Client: This site on the copper chaperone CopZ, from an unclassified Chloroflexota bacterium, mixes hydrophobic side chains with acidic and basic ones. How can an antibody Fv cover the former while satisfying the charges?

The target is: MSATSPTEETVRFPVRGMTCGSCVNRIMRAVGRIDGVTKVRVDLVGETTTVRREPALVSNAVLAAAVAEAGYDADLDAAEVIARGVDRSLLDRILGRS

The starting design is: VH: QVQLVQSGAEVKKPGSSVKVSCKASGGSLRFSAVSWVRQAPGQGLEWMGWIFPISGKTNYAQKFQGRVIITADESSNTAYMELNSLKSEDTAVYYCAKPHREMDELGEFRPYVDGLIWGQGTMVTVSS VL: DIVLTQTPLSLPVSLGDQASISCRSSQSLLDSDGDNNLHWYLQKPGQSPKLLIYKTSNRASGVPDRFSGSGSGTDFTLKISRVEAEDLGVYFCSQSNPAGIYTFGAGTKLELK

A model of the two together, with the target as the first chain:
Amino acid sequence: MSATSPTEETVRFPVRGMTCGSCVNRIMRAVGRIDGVTKVRVDLVGETTTVRREPALVSNAVLAAAVAEAGYDADLDAAEVIARGVDRSLLDRILGRS
Amino acid sequence: QVQLVQSGAEVKKPGSSVKVSCKASGGSLRFSAVSWVRQAPGQGLEWMGWIFPISGKTNYAQKFQGRVIITADESSNTAYMELNSLKSEDTAVYYCAKPHREMDELGEFRPYVDGLIWGQGTMVTVSS
Amino acid sequence: DIVLTQTPLSLPVSLGDQASISCRSSQSLLDSDGDNNLHWYLQKPGQSPKLLIYKTSNRASGVPDRFSGSGSGTDFTLKISRVEAEDLGVYFCSQSNPAGIYTFGAGTKLELK
Repeated sequence: MSATSPTEETVRFPVRGMTCGSCVNRIMRAVGRIDGVTKVRVDLVGETTTVRREPALVSNAVLAAAVAEAGYDADLDAAEVIARGVDRSLLDRILGRS
Repeated sequence: QVQLVQSGAEVKKPGSSVKVSCKASGGSLRFSAVSWVRQAPGQGLEWMGWIFPISGKTNYAQKFQGRVIITADESSNTAYMELNSLKSEDTAVYYCAKPHREMDELGEFRPYVDGLIWGQGTMVTVSS
Repeated sequence: DIVLTQTPLSLPVSLGDQASISCRSSQSLLDSDGDNNLHWYLQKPGQSPKLLIYKTSNRASGVPDRFSGSGSGTDFTLKISRVEAEDLGVYFCSQSNPAGIYTFGAGTKLELK
């Protein structure tokens, strides 16, 4: 076990049913209460949620359950992992590695 | 505002088992990694393991693997820790604990409080 | 495995003294947000631990400003600028990771001379 080990993942997925401004807060609270979630961003206009999570605790099924309990529909089949660990993939893109 | 209330003190003989309960009020344990931590008299705190109730997943410290069973009952909002094959060295106060998480109202949520909310503790005494 | 080493293990003081407690980690505690996941608890006799400082330097709600935390990476310090009677007890440093595994220091007993 290491505090610096890059086991965390950032996942982005569509969320349907976000029709009002208060939806952002409800989804953020529903996902943010989950132990193992370390960052949540909700994009009302883009109808997506982006979550940094520890996959050992927080599976896509757990995310879907939390969003559903808040009254919204998370499309985790369309989820994509956009980052793994601390900035490694971002650093590679910045440095132009091929 | 979440409170964790544990079952009462127990006196046990070596070789027996103990099961301690931890009931939450003011919030659900469903999405919390509920940990058990013990403290022998005059000693430090020792993490034993956790359960994540919604999935039923557990993670046990290697020292306790094979002797500890951590469970949860979502309907009663209660977690349990069972420790088997008790020895005198297992005399300790046993705590349940869960992370305390805060959220700000910005468009980006970062839960920054990793502190624990602790139960009141359950003294388990193992003596012949 | 991460080991937290606290010094001193016992710290005798007079009321009004400054106090300083050290915690050293065997591995860096820096997370992906640039925060160090080192926390401090006070445990008074017969009570459960209470959070004082989270993520190195942030005071928990209701904690007086005479408590301060500092450090980074592997070396961390808790300071009490003016010790009061209510501050006596055992101080623990702790670390956590996203997998919910916790490690605790052995404790520092703050006691009257």

Consultant: Every structure and outcome here is computed, and none comes from an experiment. Numbering runs sequentially along each chain, without an antibody scheme. Residues marked heavy or light are the binder's; the rest are CopZ's.

Client: Take heavy R101Y+P111T. The arginine forms a salt bridge with Asp35 and hydrogen-bonds to the Gly32 and Val37 backbone; the proline rests on Val37 and Thr38.

Consultant: That candidate is a far poorer predicted binder, with no reliable placement on CopZ. Losing the arginine's polar contacts may be responsible, but the two substitutions cannot be separated.

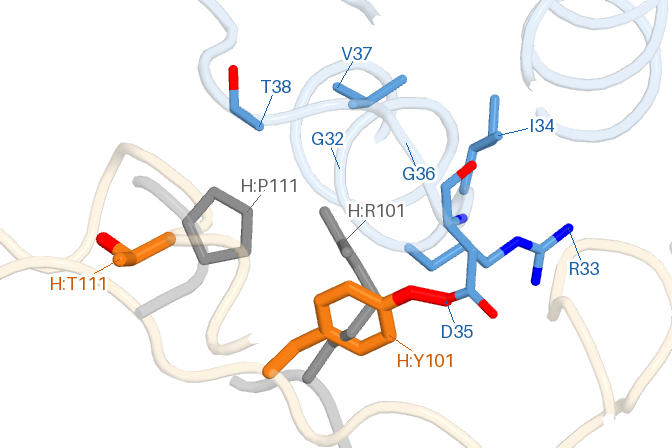
Heavy R101Y+P111T beside target Gly32 through Thr38, with old side chains gray, new ones orange and target residues blue. Dashes in these pictures mark polar contacts in a single prediction; only those that persist from model to model count as bonds in the text.

Client: What about heavy A33D + light L29G? The alanine touches Asp35 and bonds to it through its own backbone; the leucine grazes Ala3.

Consultant: The pair is predicted to be strongly deleterious, and no convincing complex emerges. One plausible cause is repulsion between the new carboxylate and Asp35.

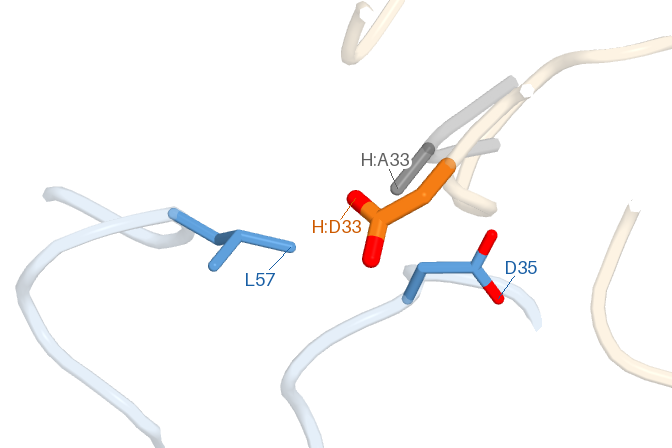
Heavy A33D, overlaid on the earlier pose, near target Asp35 and Leu57.

Client: And heavy P111I+V113Y? The proline lies against Val37 and Thr38, while the valine has no stable contact.

Consultant: This is a better predicted binder and becomes the working design. Heavy Ile111 touches Gly32 and makes a backbone hydrogen bond with Thr38, perhaps using the amide hydrogen that proline lacks. Heavy Tyr113 finds no lasting partner here, though it could still contribute.

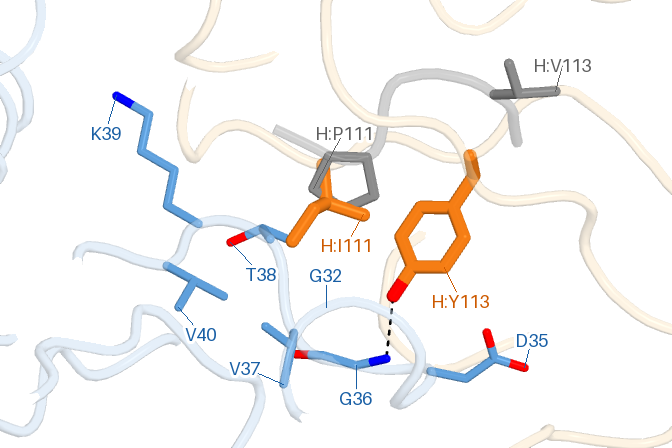
Heavy P111I+V113Y with target Gly32, Val37 and Thr38.

Client: Heavy R30F replaces an arginine that forms a salt bridge with Glu69. What follows?

Consultant: A much poorer predicted binder, whose position is uncertain. A phenyl ring cannot pair with a carboxylate, so this single substitution suggests the salt bridge matters.

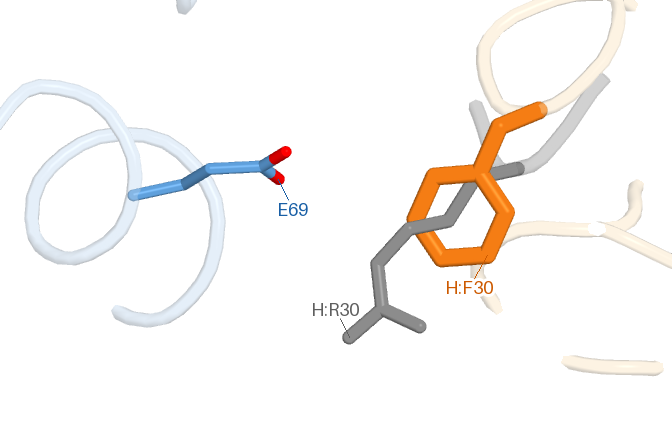
Heavy R30F beside target Glu69.

Client: Consider heavy F109R+Y113W. The phenylalanine lies along Lys39, Val40 and Arg41, pairing backbones with Val40; the tyrosine has no regular partner.

Consultant: Together they are predicted to be strongly deleterious. There is no trustworthy pose to explain why, and either could be responsible.

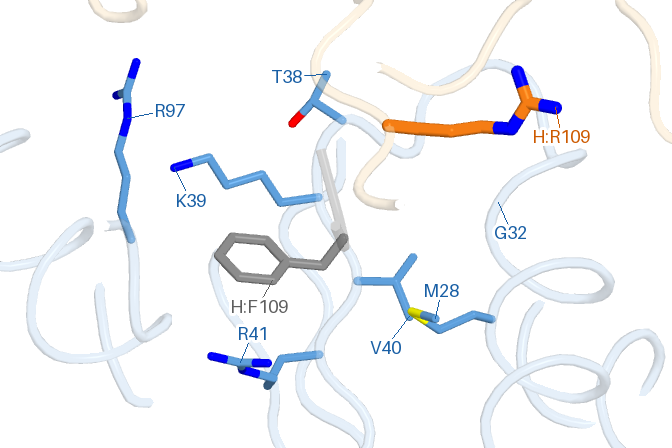
Heavy F109R, overlaid on the earlier pose, near target Lys39, Val40 and Arg41.

Client: How about heavy F109Y + light D31S, changing that same phenylalanine and an aspartate that touches Thr4?

Consultant: It is a poorer predicted binder. The tyrosine meets Met28 and lacks the Val40 backbone bond, while the serine only brushes Thr4. Either loss might matter.

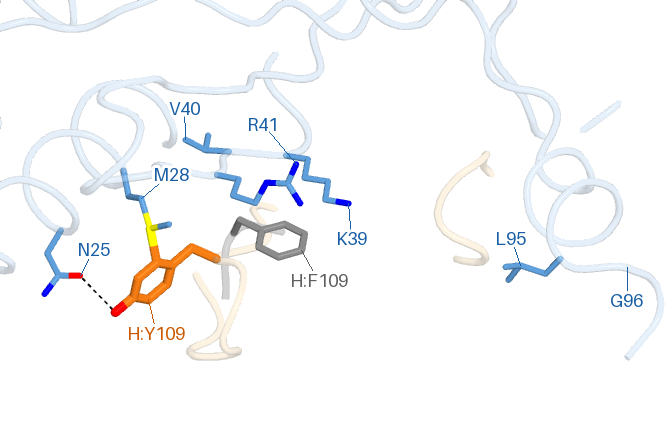
Heavy F109Y among target Met28, Lys39, Val40 and Arg41.

Client: What does heavy F31V do? That ring contacts Arg33, Ile34, Val62, Ala65, Ala66 and Glu69, and its backbone bonds to Asp35.

Consultant: The substitution is predicted to be deleterious. Valine keeps Arg33, Ile34 and the backbone bond, but appears too short to reach the helix carrying Val62 through Glu69.

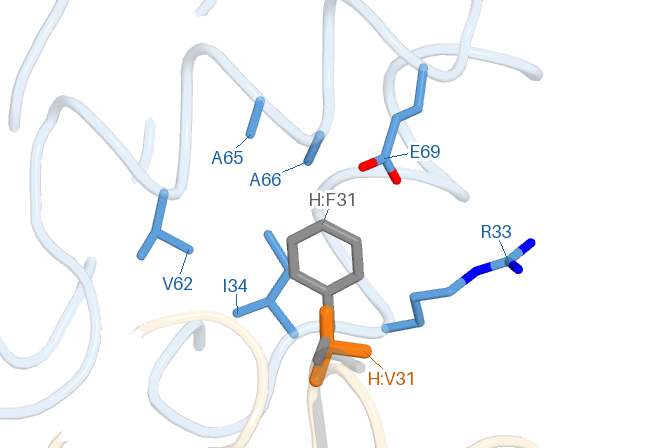
Heavy F31V with target Arg33, Ile34, Val62 and Ala66.

Client: Suppose we take heavy F109Y + light L30V. The phenylalanine lies on the Val40 strand, and the leucine's backbone bonds to Ser2.

Consultant: That is predicted to be neutral, so the working design stays. The tyrosine touches Met28 and retains the Val40 bond; the Ser2 bond disappears. This hints that light D31S caused the earlier setback with this tyrosine.

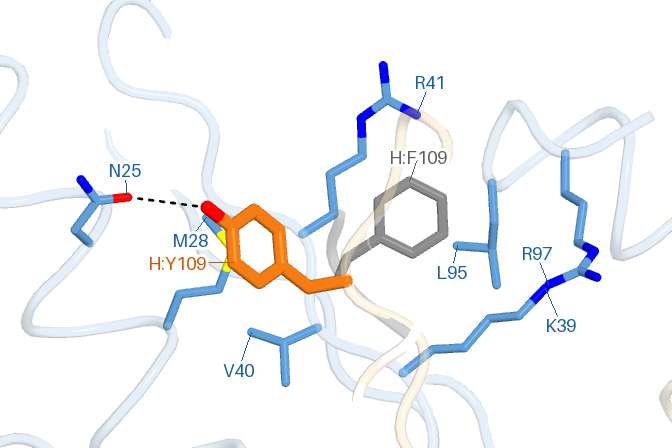
Heavy F109Y near target Asn25, Met28 and Val40.

Client: Does heavy F109W, a larger ring at that same strand contact, change anything?

Consultant: Predicted binding is about the same. Tryptophan rests on Val40 without the backbone bond, suggesting that the site accepts extra bulk and can spare that bond.

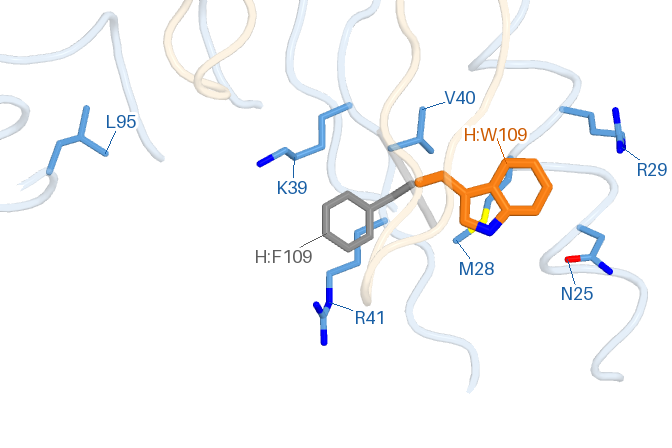
Heavy W109 replacing Phe109 near target Met28, Val40 and Arg41.

Client: And light L30I+P98E? The leucine bonds to Ser2, and the proline now sits against Thr38.

Consultant: A poorer predicted binder results. The isoleucine has no consistent contact, and the glutamate lies against Glu54. Neighboring negative charges may be the cost, as may losing proline's rigidity, but neither substitution is isolated.

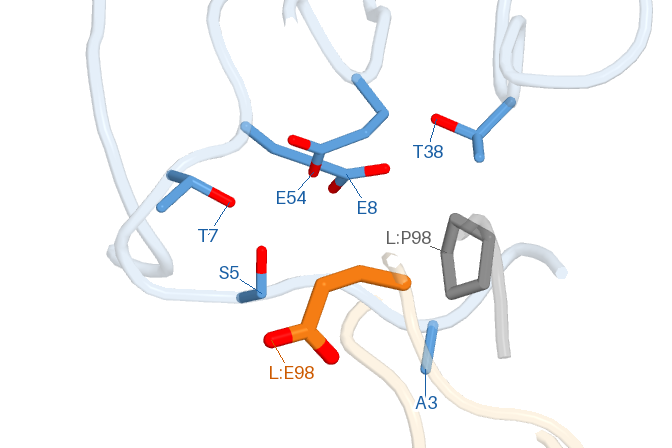
Light P98E with target Glu8, Thr38 and Glu54.

Client: What of heavy S32R+F52V? The serine skims Asp35, while the phenylalanine covers Leu57 and Val62.

Consultant: This candidate is predicted to be severely deleterious and has no dependable pose. Valine may leave the hydrophobic patch poorly covered, or arginine may crowd its loop.

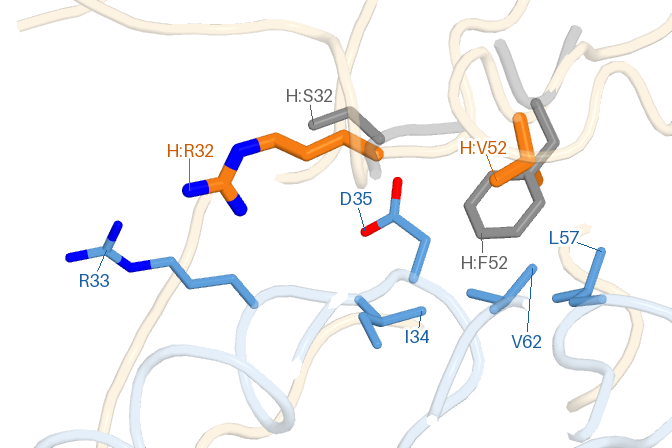
Heavy S32R+F52V near target Asp35, Leu57 and Val62.

Client: Light G100F puts a ring where glycine makes no persistent contact. How does it fare?

Consultant: It is predicted to be beneficial and joins the working design. The ring lies against Asp35, Gly36 and Leu57, probably filling unused space. Its neighbors adjust too: heavy Ile111 reaches Val37, and heavy Tyr113 gains a hydrogen bond to the Ile34 backbone as heavy Arg101 loses one.

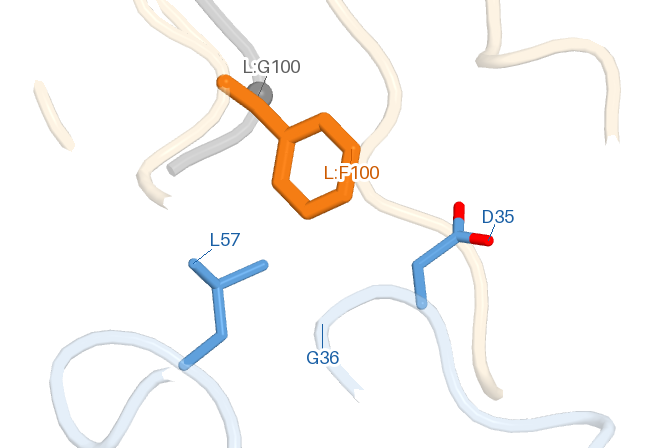
Light G100F with target Asp35, Gly36 and Leu57.

Client: What about heavy F109Y alone? The phenylalanine now touches Met28 and Arg29, still pairing backbones with Val40.

Consultant: The prediction is neutral, and it is not carried forward. Tyrosine keeps those contacts and also leans on Val40; its hydroxyl apparently adds little.

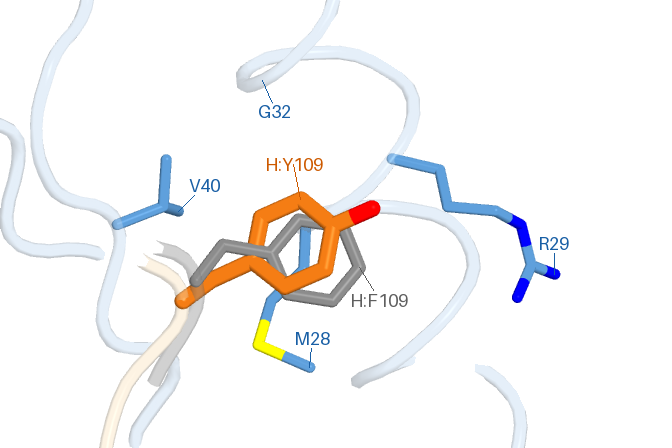
Heavy F109Y beside target Met28, Arg29 and Val40.

Client: And heavy F109R alone, starting from the same contacts?

Consultant: It too is predicted to be neutral, so phenylalanine stays. Arginine keeps Met28 and the Val40 backbone bond, which needs no particular side chain. That casts suspicion on heavy Y113W in the earlier pair, although the working design has since changed.

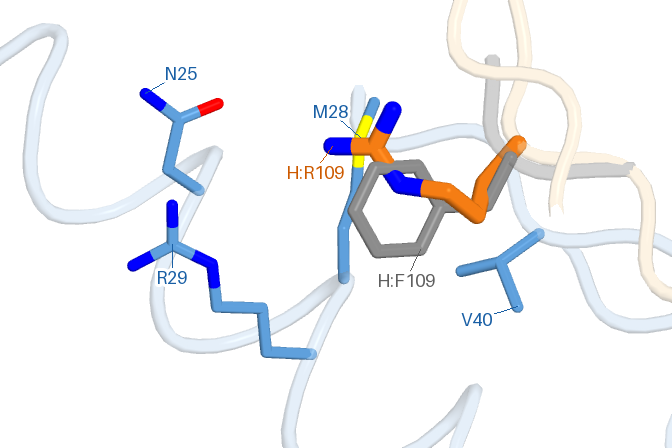
Heavy F109R beside target Met28, Arg29 and Val40.

Client: Consider heavy Y113N + light S32D. The tyrosine now hydrogen-bonds to the backbone of Ile34, Gly36 and Val37 and rests on Asp35 and Val37; the serine grazes Glu8.

Consultant: The combination is predicted to be deleterious. Asparagine holds none of those contacts, probably for lack of reach, and the aspartate only brushes Gly85 and Arg88. The lost tyrosine is the likelier cause, though both may contribute.

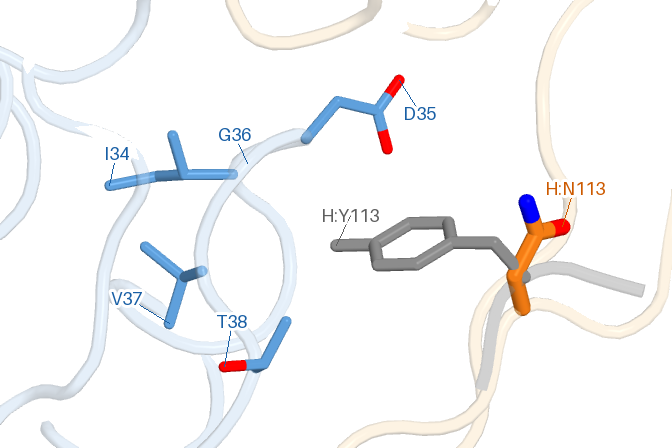
Heavy Y113N beside target Ile34 through Thr38.

Client: What happens with heavy R101L + light L30N? The arginine bonds to the Gly32 backbone and touches Arg33; the leucine currently has no firm contact.

Consultant: That is a far poorer predicted binder. Heavy Leu101 still touches Arg33 and light Asn30 skims Ser2, but the pose shifts, breaking the bonds from heavy Phe109 to Val40 and heavy Tyr113 to Ile34. Both candidates lacking this arginine fare badly, suggesting it positions its loop, although each carries a second substitution.

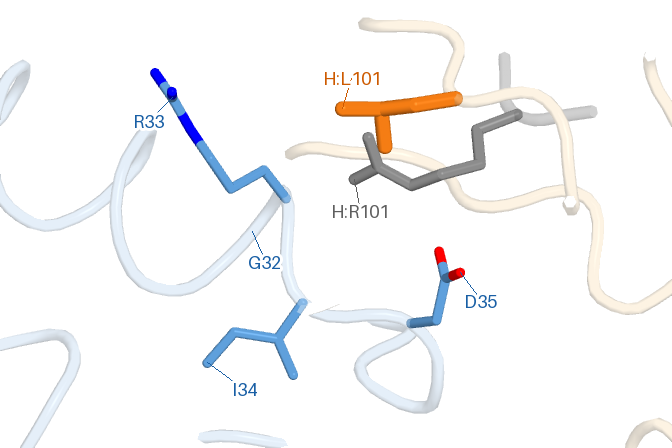
Heavy R101L near target Gly32, Arg33, Ile34 and Asp35.

Client: Which design comes out best overall?

Consultant: The one carrying heavy P111I+V113Y + light G100F, a far better predicted binder than the starting design, with a confidently modelled interface.

Its sequence is: VH: QVQLVQSGAEVKKPGSSVKVSCKASGGSLRFSAVSWVRQAPGQGLEWMGWIFPISGKTNYAQKFQGRVIITADESSNTAYMELNSLKSEDTAVYYCAKPHREMDELGEFRIYYDGLIWGQGTMVTVSS VL: DIVLTQTPLSLPVSLGDQASISCRSSQSLLDSDGDNNLHWYLQKPGQSPKLLIYKTSNRASGVPDRFSGSGSGTDFTLKISRVEAEDLGVYFCSQSNPAFIYTFGAGTKLELK

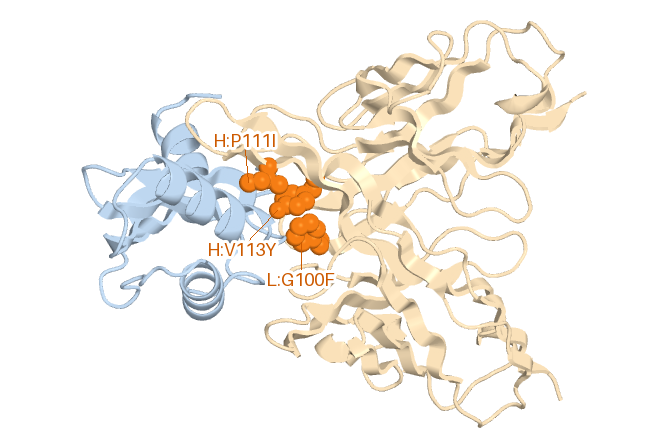
The final complex, with the target pale blue, the binder pale orange and side chains that differ from the start as orange spheres.

Client: So what does this target want from a binder?

Consultant: The predictions favor hydrogen bonds to the CopZ backbone from Gly32 to Val40, flanked by hydrophobic cover. Long side chains with polar tips, heavy Arg101 and Tyr113, supply some of those bonds; the main chain of heavy Ile111 supplies one that proline does not. Aromatic rings at heavy 31, heavy 52 and light 100 cover the surface around Ile34, Leu57 and Val62, while a positive charge at heavy 30 pairs with Glu69. Heavy 109 is permissive, accepting tyrosine, tryptophan or arginine as single substitutions.

They disfavor replacing the charge at heavy 30 with a ring, or shrinking heavy Phe31. Less certainly, because the evidence comes from paired substitutions, they argue against replacing heavy Arg101, Tyr113 or Phe52, and against acidic side chains at heavy 33 and light 98, next to the target's Asp35 and Glu54.